The starting design was a 94-residue helical minibinder against a co-chaperone DjlA N-terminal domain-containing protein from Lentisphaerota. No binding was measured: every structure and outcome described here is a prediction.

Target sequence: MQPFDAQRFYGEISLAVTAFFSLNDKESLLIVGDLLGCLAEEADVLAQHADTPATARYQLAYDNLATVAKKLQINELLAMLNRLAKCDSPAHTGERKRVINEILKQLDAARALHSF

Starting design: DPRDIIEELADRLEDIFENLLDILRAFRKRRDGDDDDADDIEEQLVDFFEELLDEFIDEEYEDVRDVERAYRRFARKLFNRFVRVWRFFRRSAR

Predicted starting complex, target first:
């Protein structure tokens, strides 16, 4: 995993929104904030079910995040989700939790940057 | 020419809606069984977009900047509705 860079991650999400909606950064602010919130809500579900990745709740949250990341071309999120997909057995539980925590940390940091 | 930009931005709103609807339909495919509430909400979303698009096209604009301001307002309304449906599907997951 590349070192965490909240500014780069936020910038990528902001760019994804501006490109998807053909808006500038100012015009996109409310959309970016709401998107970050929705992504964080799904990632919280992953964290809540990290010990049981075969459950419908975990799989649904993963698939929702992956669908949005692919459609909006949020590549850093997609890269973390691809790593997470490889952590599907009990032997990978430690790595799975680390990747989920990294996703949450990046989303929380991006939300903090967005608030300013 | 305001008419040209209206048609171009209406096409963009349609493209955005189609992509957002694809996302929501993918969310639904992961749910078990029939869900009349989800069917109703998706139909309401389609009706919402059709009314939004008609309003955008039929509004009288003084210049291109007015069209661009309306586009931004409508794109945001569309995304806000998408988020409400997303949260509904997440809370309703089985």
């Amino acid at each position: 995993m590349q070192p965490f860079d909240a500014q780069r991650f936020y910038g990528e999400i902001s760019l994804a929104v501006t490109a998807f909606f053909s808006l500038n950064d100012k015009e996109s602010l409310l959309i970016v904030g709401d998107l970050l919130g929705c992504l964080a809500e799904e990632a919280d579900v992953l964290a809540q079910h990290a010990d049981t990745p075969a459950t419908a709740r975990y799989q649904l949250a993963y698939d929702n995040l992956a669908t949005v990341a692919k459609k909006l071309q949020i590549n850093e999120l997609l890269a973390m989700l691809n790593r997470l997909a490889k952590c599907d057995s009990p032997a990978h539980t430690g790595e799975r939790k680390r990747v989920i925590n990294e996703i949450l940390k990046q989303l929380d940091a991006a939300r903090a940057l967005h608030s300013f | 020419d305001p008419r040209d930009i209206i048609e171009e931005l209406a096409d963009r709103l349609e493209d955005i809606f189609e992509n957002l609807l694809d996302i929501l339909r993918a969310f639904r495919k992961r749910r078990d069984g029939d869900d009349d509430d989800a069917d109703d909400i998706e139909e309401q979303l389609v009706d919402f977009f059709e009314e939004l698009l008609d309003e955008f096209i039929d509004e009288e604009y003084e210049d291109v900047r007015d069209v661009e301001r309306a586009y931004r307002r409508f794109a945001r309304k569309l995304f806000n509705r998408f988020v409400r449906v997303w949260r509904f599907f997440r809370r309703s997951a089985r």

The binder sat on the target through two helices. Helix 1 ran from the target's Phe20 and Phe21 past Lys71 and Thr67 to Leu60. Helix 3 placed Phe79 and Trp86 against a largely nonpolar strip including the target's Ile31, Leu35 and Cys38, while its arginines paired with the target's Glu27 and Glu41. Each trial mutated the binder and was compared with the baseline, the best design up to that point.

Trial 1, Arg76→Ser/Phe79→Asp, ranked far lower, and the model could not place the variant reliably. On helix 3, Arg76 had rested on the target's Leu30, and Phe79 against Phe21, Ile31, Asp34 and Leu35. Putting a carboxylate among nonpolar groups and beside another acid was probably costly.

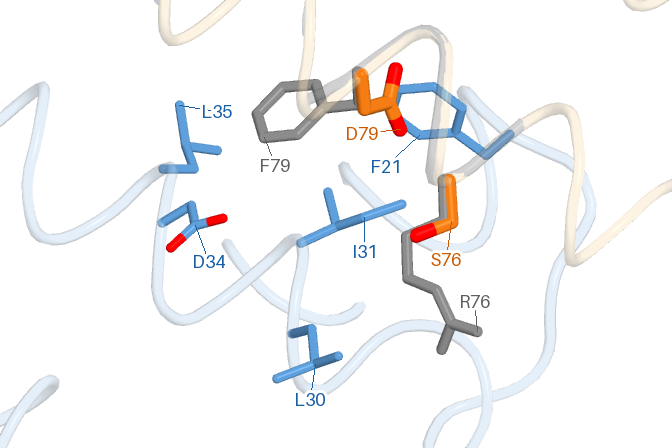
Phe79→Asp/Arg76→Ser laid onto the earlier pose near target Phe21, Leu30, Ile31, Asp34 and Leu35, with old side chains gray, new ones orange and target residues blue. These views use one predicted model apiece and draw its polar contacts as dashes; the text goes by what most predictions agree on, which may be fewer bonds.

In trial 2, Asn19→Phe/Arg87→Ser also ranked far lower, with no dependable pose. Asn19 on helix 1 had touched the target's Phe20 and hydrogen-bonded to Lys71, while Arg87 on helix 3 had formed a salt bridge with Glu41. Neither replacement could make the same polar interaction, but their effects could not be separated.

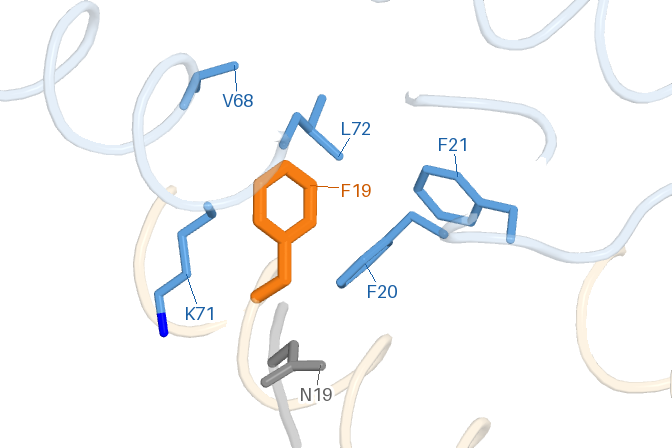
Asn19→Phe beside target Phe20, Phe21, Val68, Lys71 and Leu72.

Phe27→Val/Arg87→Lys, in trial 3, fell far down the ranking and left the binding mode uncertain. Phe27 on helix 1 had covered the target's Asn64, Thr67 and Val68, a span valine may be too short for. Lysine kept the charge at 87 but lacks arginine's broad hydrogen-bonding group.

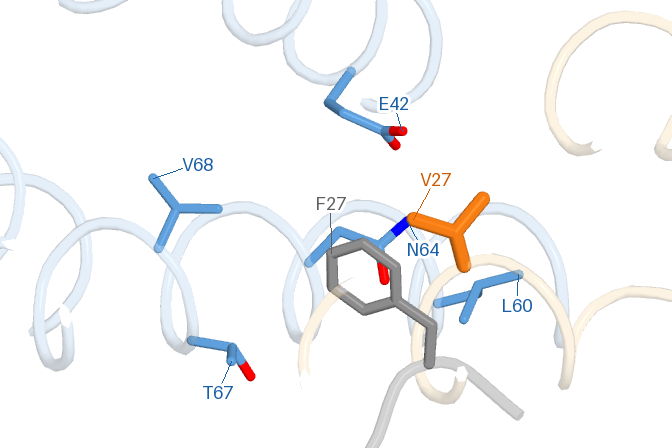
Phe27→Val near target Leu60, Asn64, Thr67 and Val68.

Trial 4 introduced Gln44→Ser/Glu59→Gly and ranked about level, so the baseline stayed. These positions, in helix 2 and a loop, had no persistent contact with the target before or after, which plausibly explains the indifference.

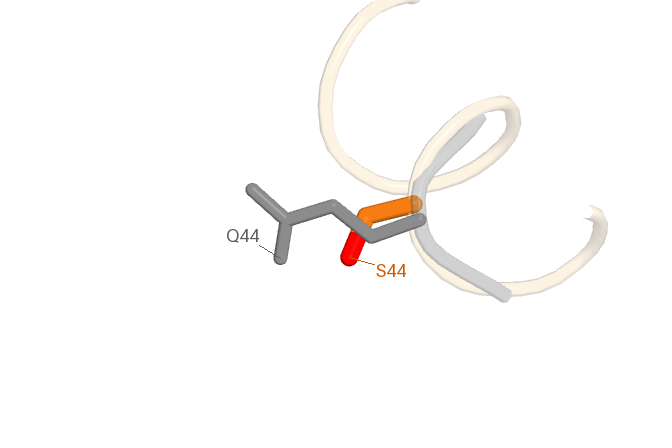
Gln44→Ser, with no target residue close enough to be drawn.

With Arg12→Ala/Asp22→Tyr, trial 5 ranked far lower and yielded no trustworthy complex. On helix 1, Arg12 had leaned on the target's Ser22, and Asp22 had paired with Lys71. Losing the reach of one and the charge of the other may have loosened this helix.

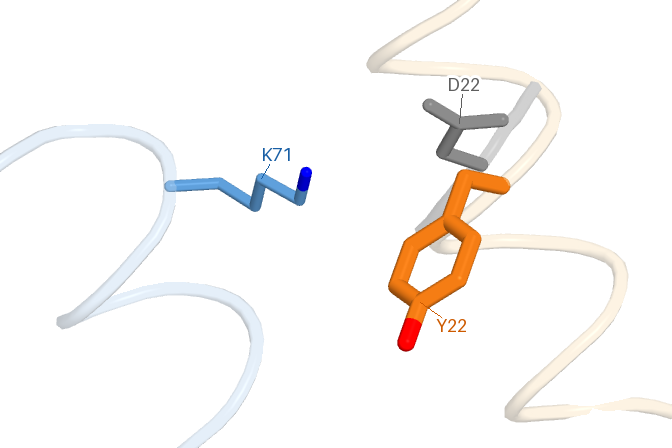
Asp22→Tyr next to target Lys71.

Trial 6, Phe27→Met/Trp86→Arg, ranked far below the baseline, again without a settled pose. Trp86 had lain against the target's Leu35, Cys38, Glu42 and Val68 while hydrogen-bonding to Glu42. Arginine could in principle pair with that acid, but exchanging two aromatic side chains for flexible ones probably sacrificed too much packing.

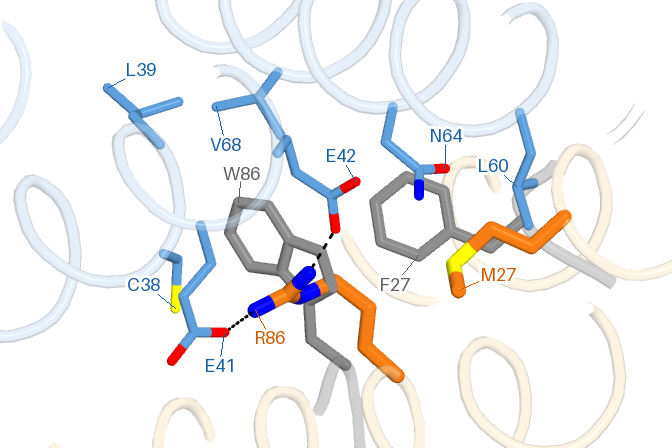
Trp86→Arg/Phe27→Met among target Cys38, Leu39, Glu42, Leu60, Asn64 and Val68.

For Ile16→Trp/Asn19→Met in trial 7, the rank was far lower and the placement unreliable. Ile16 on helix 1 had nestled against the target's Phe21, where tryptophan may be too bulky. Methionine also could not reproduce Asn19's hydrogen bond to the target's Lys71.

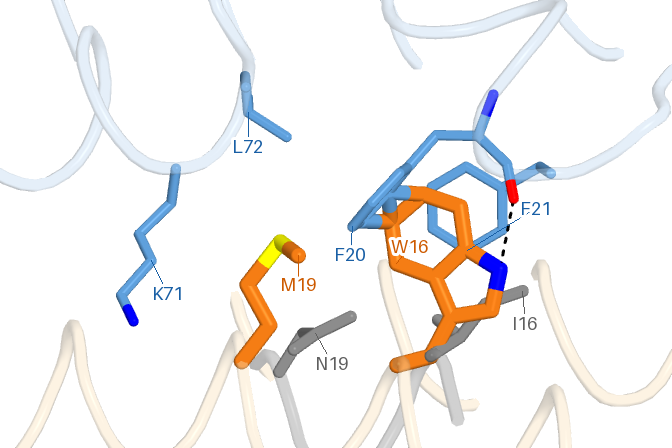
Ile16→Trp/Asn19→Met facing target Phe20, Phe21, Lys71 and Leu72.

Trial 8 made Ala26→Arg/Arg30→Gln and ranked higher, becoming the baseline. Ala26 on helix 1 had only grazed the target's Thr67, whereas arginine packed against it. Gln30 kept the hydrogen bond to Thr67 and still touched Asp63, but gave up the salt bridge to Asp63 and the contact with Leu60. Better coverage of Thr67 may have outweighed those losses.

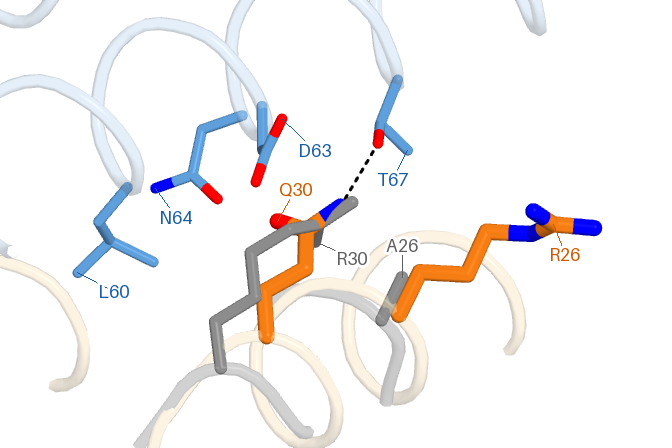
Arg30→Gln/Ala26→Arg alongside target Leu60, Asp63, Asn64 and Thr67.

Ile16→Leu/Arg72→His ranked far lower in trial 9. Leu16 kept the target's Phe21 and added Phe20, while His72 on helix 3 touched Leu23 and Glu27 as arginine had. These contacts do not explain the drop, although replacing a positive charge near Glu27 with a mostly neutral ring may have contributed.

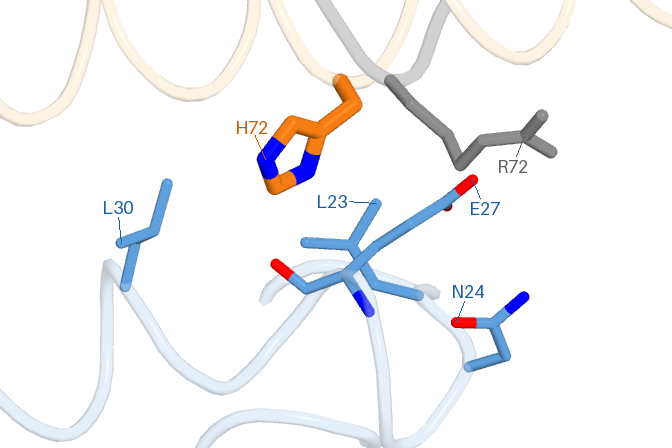
Arg72→His near target Leu23, Asn24, Glu27 and Leu30.

Trial 10, Arg76→Tyr/Phe79→Ile, ranked far lower and could not be positioned with confidence. Arg76 had been lying on the target's Leu30 and Ile31. Isoleucine kept position 79 nonpolar, so the site between the target's Phe21 and Leu35 may need a ring's size and shape, though Tyr76 could also have been responsible.

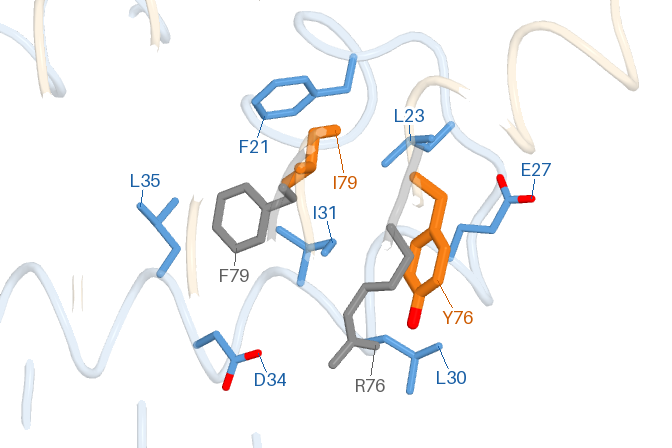
Phe79→Ile/Arg76→Tyr against target Phe21, Glu27, Leu30, Ile31, Asp34 and Leu35.

In trial 11, Asn19→Phe/Ala75→Val ranked higher and was carried forward. Phe19 surrendered the hydrogen bond to the target's Lys71 but spread across Phe20, Thr67, Val68, Lys71 and Leu72. Val75 on helix 3 packed against the target's Phe21 and Leu23, where alanine had merely brushed Phe21. Both apparently filled spare nonpolar space.

Helix 1 also rearranged its contacts: Ile16 reached the target's Phe20, Arg26 hydrogen-bonded to Thr67 and Phe27 met Leu60, while Arg12, Leu20 and Asp22 lost their links to Ser22, Phe20 and Lys71, respectively. Phe19 had also appeared in trial 2, suggesting that the trouble there came from Ser87 or the different surrounding sequence.

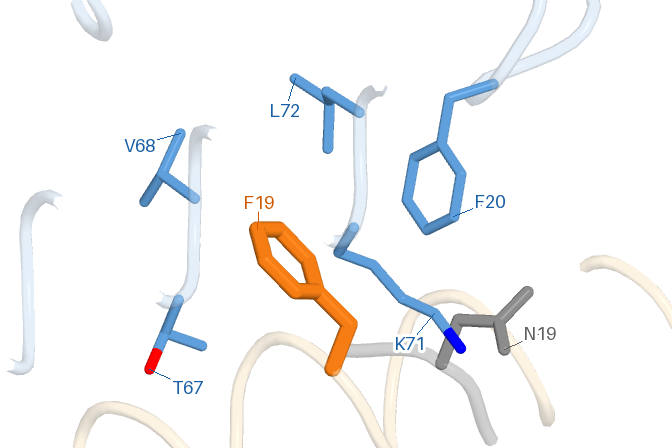
Asn19→Phe amid target Phe20, Thr67, Val68, Lys71 and Leu72.

Arg76→Leu/Ala93→Leu ranked higher in trial 12 and became the next baseline. Arg76 had by then touched only the target's Leu30, while leucine contacted Glu27, Leu30 and Ile31, a mostly nonpolar patch likely to suit it. In the terminal loop, Leu93 kept a backbone hydrogen bond to the target's Arg57 and added side-chain packing there. Trp86 also regained contact with the target's Leu35.

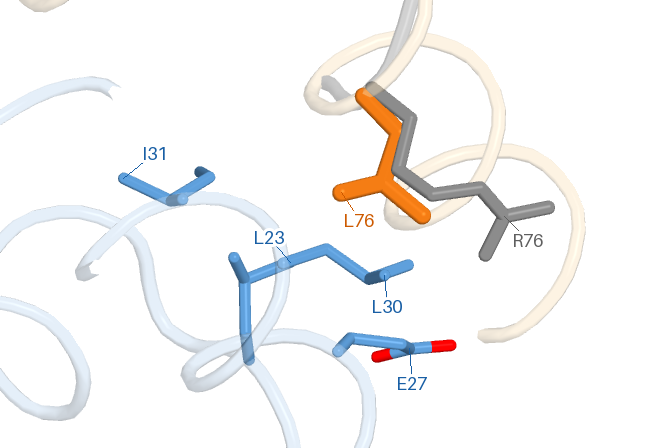
Arg76→Leu beside target Leu23, Glu27, Leu30 and Ile31.

Trial 13 tested Phe19→Met/Arg90→Lys, which ranked far lower. Met19 retained the target's Phe20, Lys71 and Leu72 but missed Thr67 and Val68. Lys90 on helix 3 preserved the salt bridge to the target's Glu42 but lost Val45, and Trp86 lost its Leu35 contact and Glu42 hydrogen bond. The slimmer side chains seemed to fill their sites less completely.

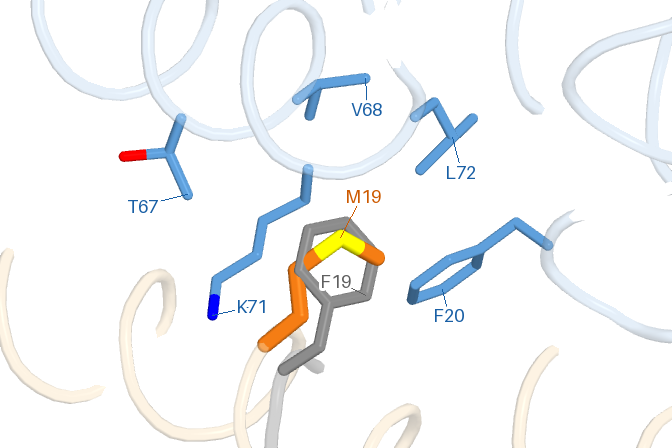
Phe19→Met near target Phe20, Thr67, Val68, Lys71 and Leu72.

Arg12→Lys/Trp86→Tyr left the rank essentially unchanged in trial 14 and was not adopted. Lys12 hydrogen-bonded to the backbone of the target's Phe20 instead of to Ser22. Tyr86 lost the target's Leu35 but kept Cys38 and Glu42, hydrogen-bonding to both, and touched Glu41, while Arg91 lost its salt bridge to Glu41. Unlike arginine in trial 6, tyrosine offered a ring as well as a donor, which may be why it was tolerated.

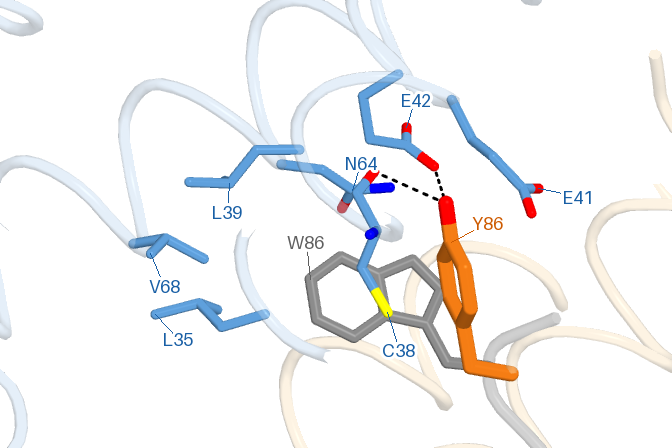
Trp86→Tyr among target Leu35, Cys38, Glu41 and Glu42.

Trial 15, Val75→Ala/Arg90→Gln, ranked lower. Ala75 lost the target's Phe21 and scarcely reached Leu23. Gln90 hydrogen-bonded to the target's Glu42 and the Cys38 backbone, but the salt bridge and the Val45 contact were gone. Reopened space at 75 and lost charge at 90 were both plausible causes.

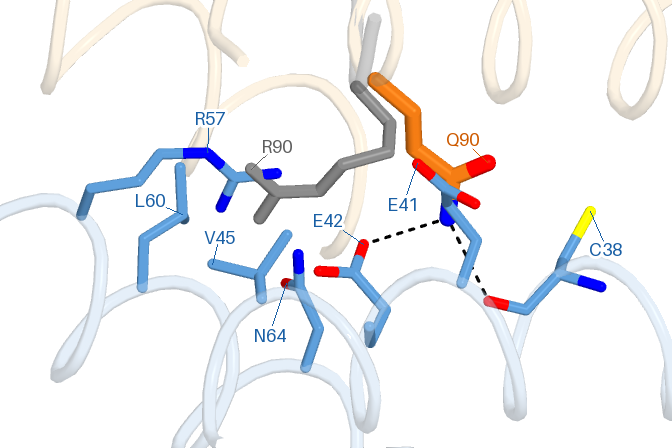
Arg90→Gln close to target Cys38, Glu41, Glu42 and Val45.

A lower rank also followed Arg87→Lys/Arg90→Phe in trial 16. Arg87 had bridged the target's Asp34 and Glu41, whereas lysine held no lasting contact. Phe90 packed on the target's Glu41, Glu42 and Val45 without pairing with either acid, and the binder's Arg91 lost its bridge to Glu41. Packing apparently could not replace charge pairing on this acidic surface.

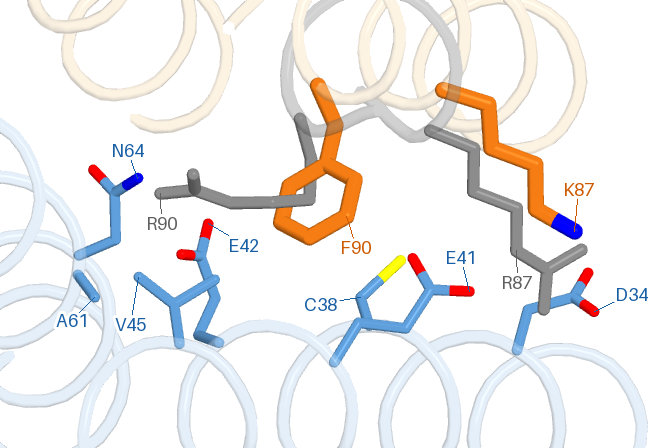
Arg90→Phe/Arg87→Lys facing target Asp34, Glu41, Glu42 and Val45.

In trial 17, Val83→Asn/Arg90→Leu ranked below the baseline. Val83 on helix 3 had touched the target's Asp34 and Cys38, and asparagine kept only Asp34. Leu90 rested on the target's Cys38, Glu41 and Glu42 with no salt bridge. Every replacement of Arg90 had accompanied a drop, though always with a second mutation.

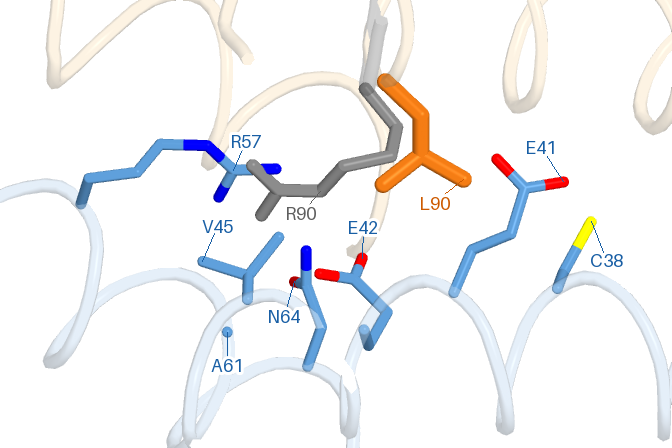
Arg90→Leu near target Cys38, Glu41, Glu42 and Val45.

Arg26→Thr/Val83→Arg, in trial 18, ranked far lower. Thr26 traded the hydrogen bond to the target's Thr67 for contacts with Leu60, Asp63 and Asn64. Arg83 gained a salt bridge to the target's Asp34 but lost Cys38, and the binder's Asp22 paired with Lys71 again. Meanwhile Phe79 lost the target's Phe21 and Leu35, and Ile16 lost Phe20, suggesting that the new ion pairs did not repay disturbed nonpolar packing.

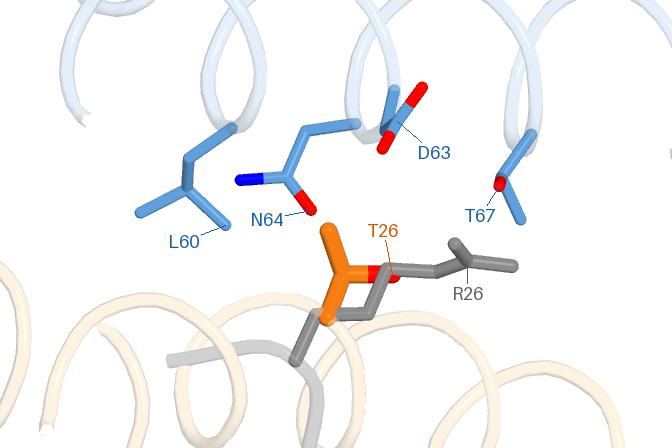
Arg26→Thr beside target Leu60, Asp63, Asn64 and Thr67.

The best design was the one from trial 12, carrying Asn19→Phe/Ala26→Arg/Arg30→Gln/Ala75→Val/Arg76→Leu/Ala93→Leu. It ranked far higher than the start, and its interface was predicted with confidence.

Final design: DPRDIIEELADRLEDIFEFLLDILRRFRKQRDGDDDDADDIEEQLVDFFEELLDEFIDEEYEDVRDVERAYRRFVLKLFNRFVRVWRFFRRSLR

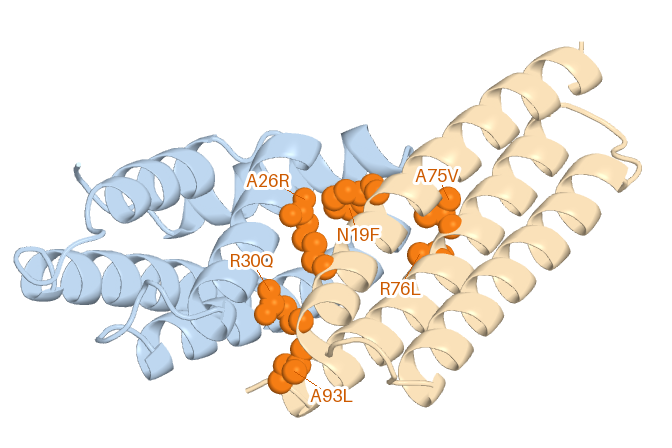
The final complex, with the target pale blue, the binder pale orange and side chains that differ from the start as orange spheres.

Because mutations came in pairs, the preferences at single positions are inferences. The predictions favor a well-filled nonpolar center: binder Phe19 between the target's Phe20 and Leu72, Phe79 against Phe21, Ile31 and Leu35, and Phe27 on Leu60. Around these rings they favor aliphatic side chains, with Ile16 and Val75 at the target's Phe21, Leu76 at Leu30 and Ile31, and Val83 at Cys38. Binder position 86 appears to need an aromatic hydrogen-bond donor, tryptophan or tyrosine, facing the target's Glu42.

At the edges, the predictions favor binder arginines: 87, 90 and 91 along the target's Asp34, Glu41 and Glu42, 72 at Glu27, and 26 at Thr67. Binder Gln30 and Leu93 cover the area around the target's Ala56, Arg57 and Leu60. The changes to avoid are shrinking or charging the central aromatics, making position 83 polar, and replacing the arginines over the acidic patch, where even lysine appeared only in designs that ranked lower.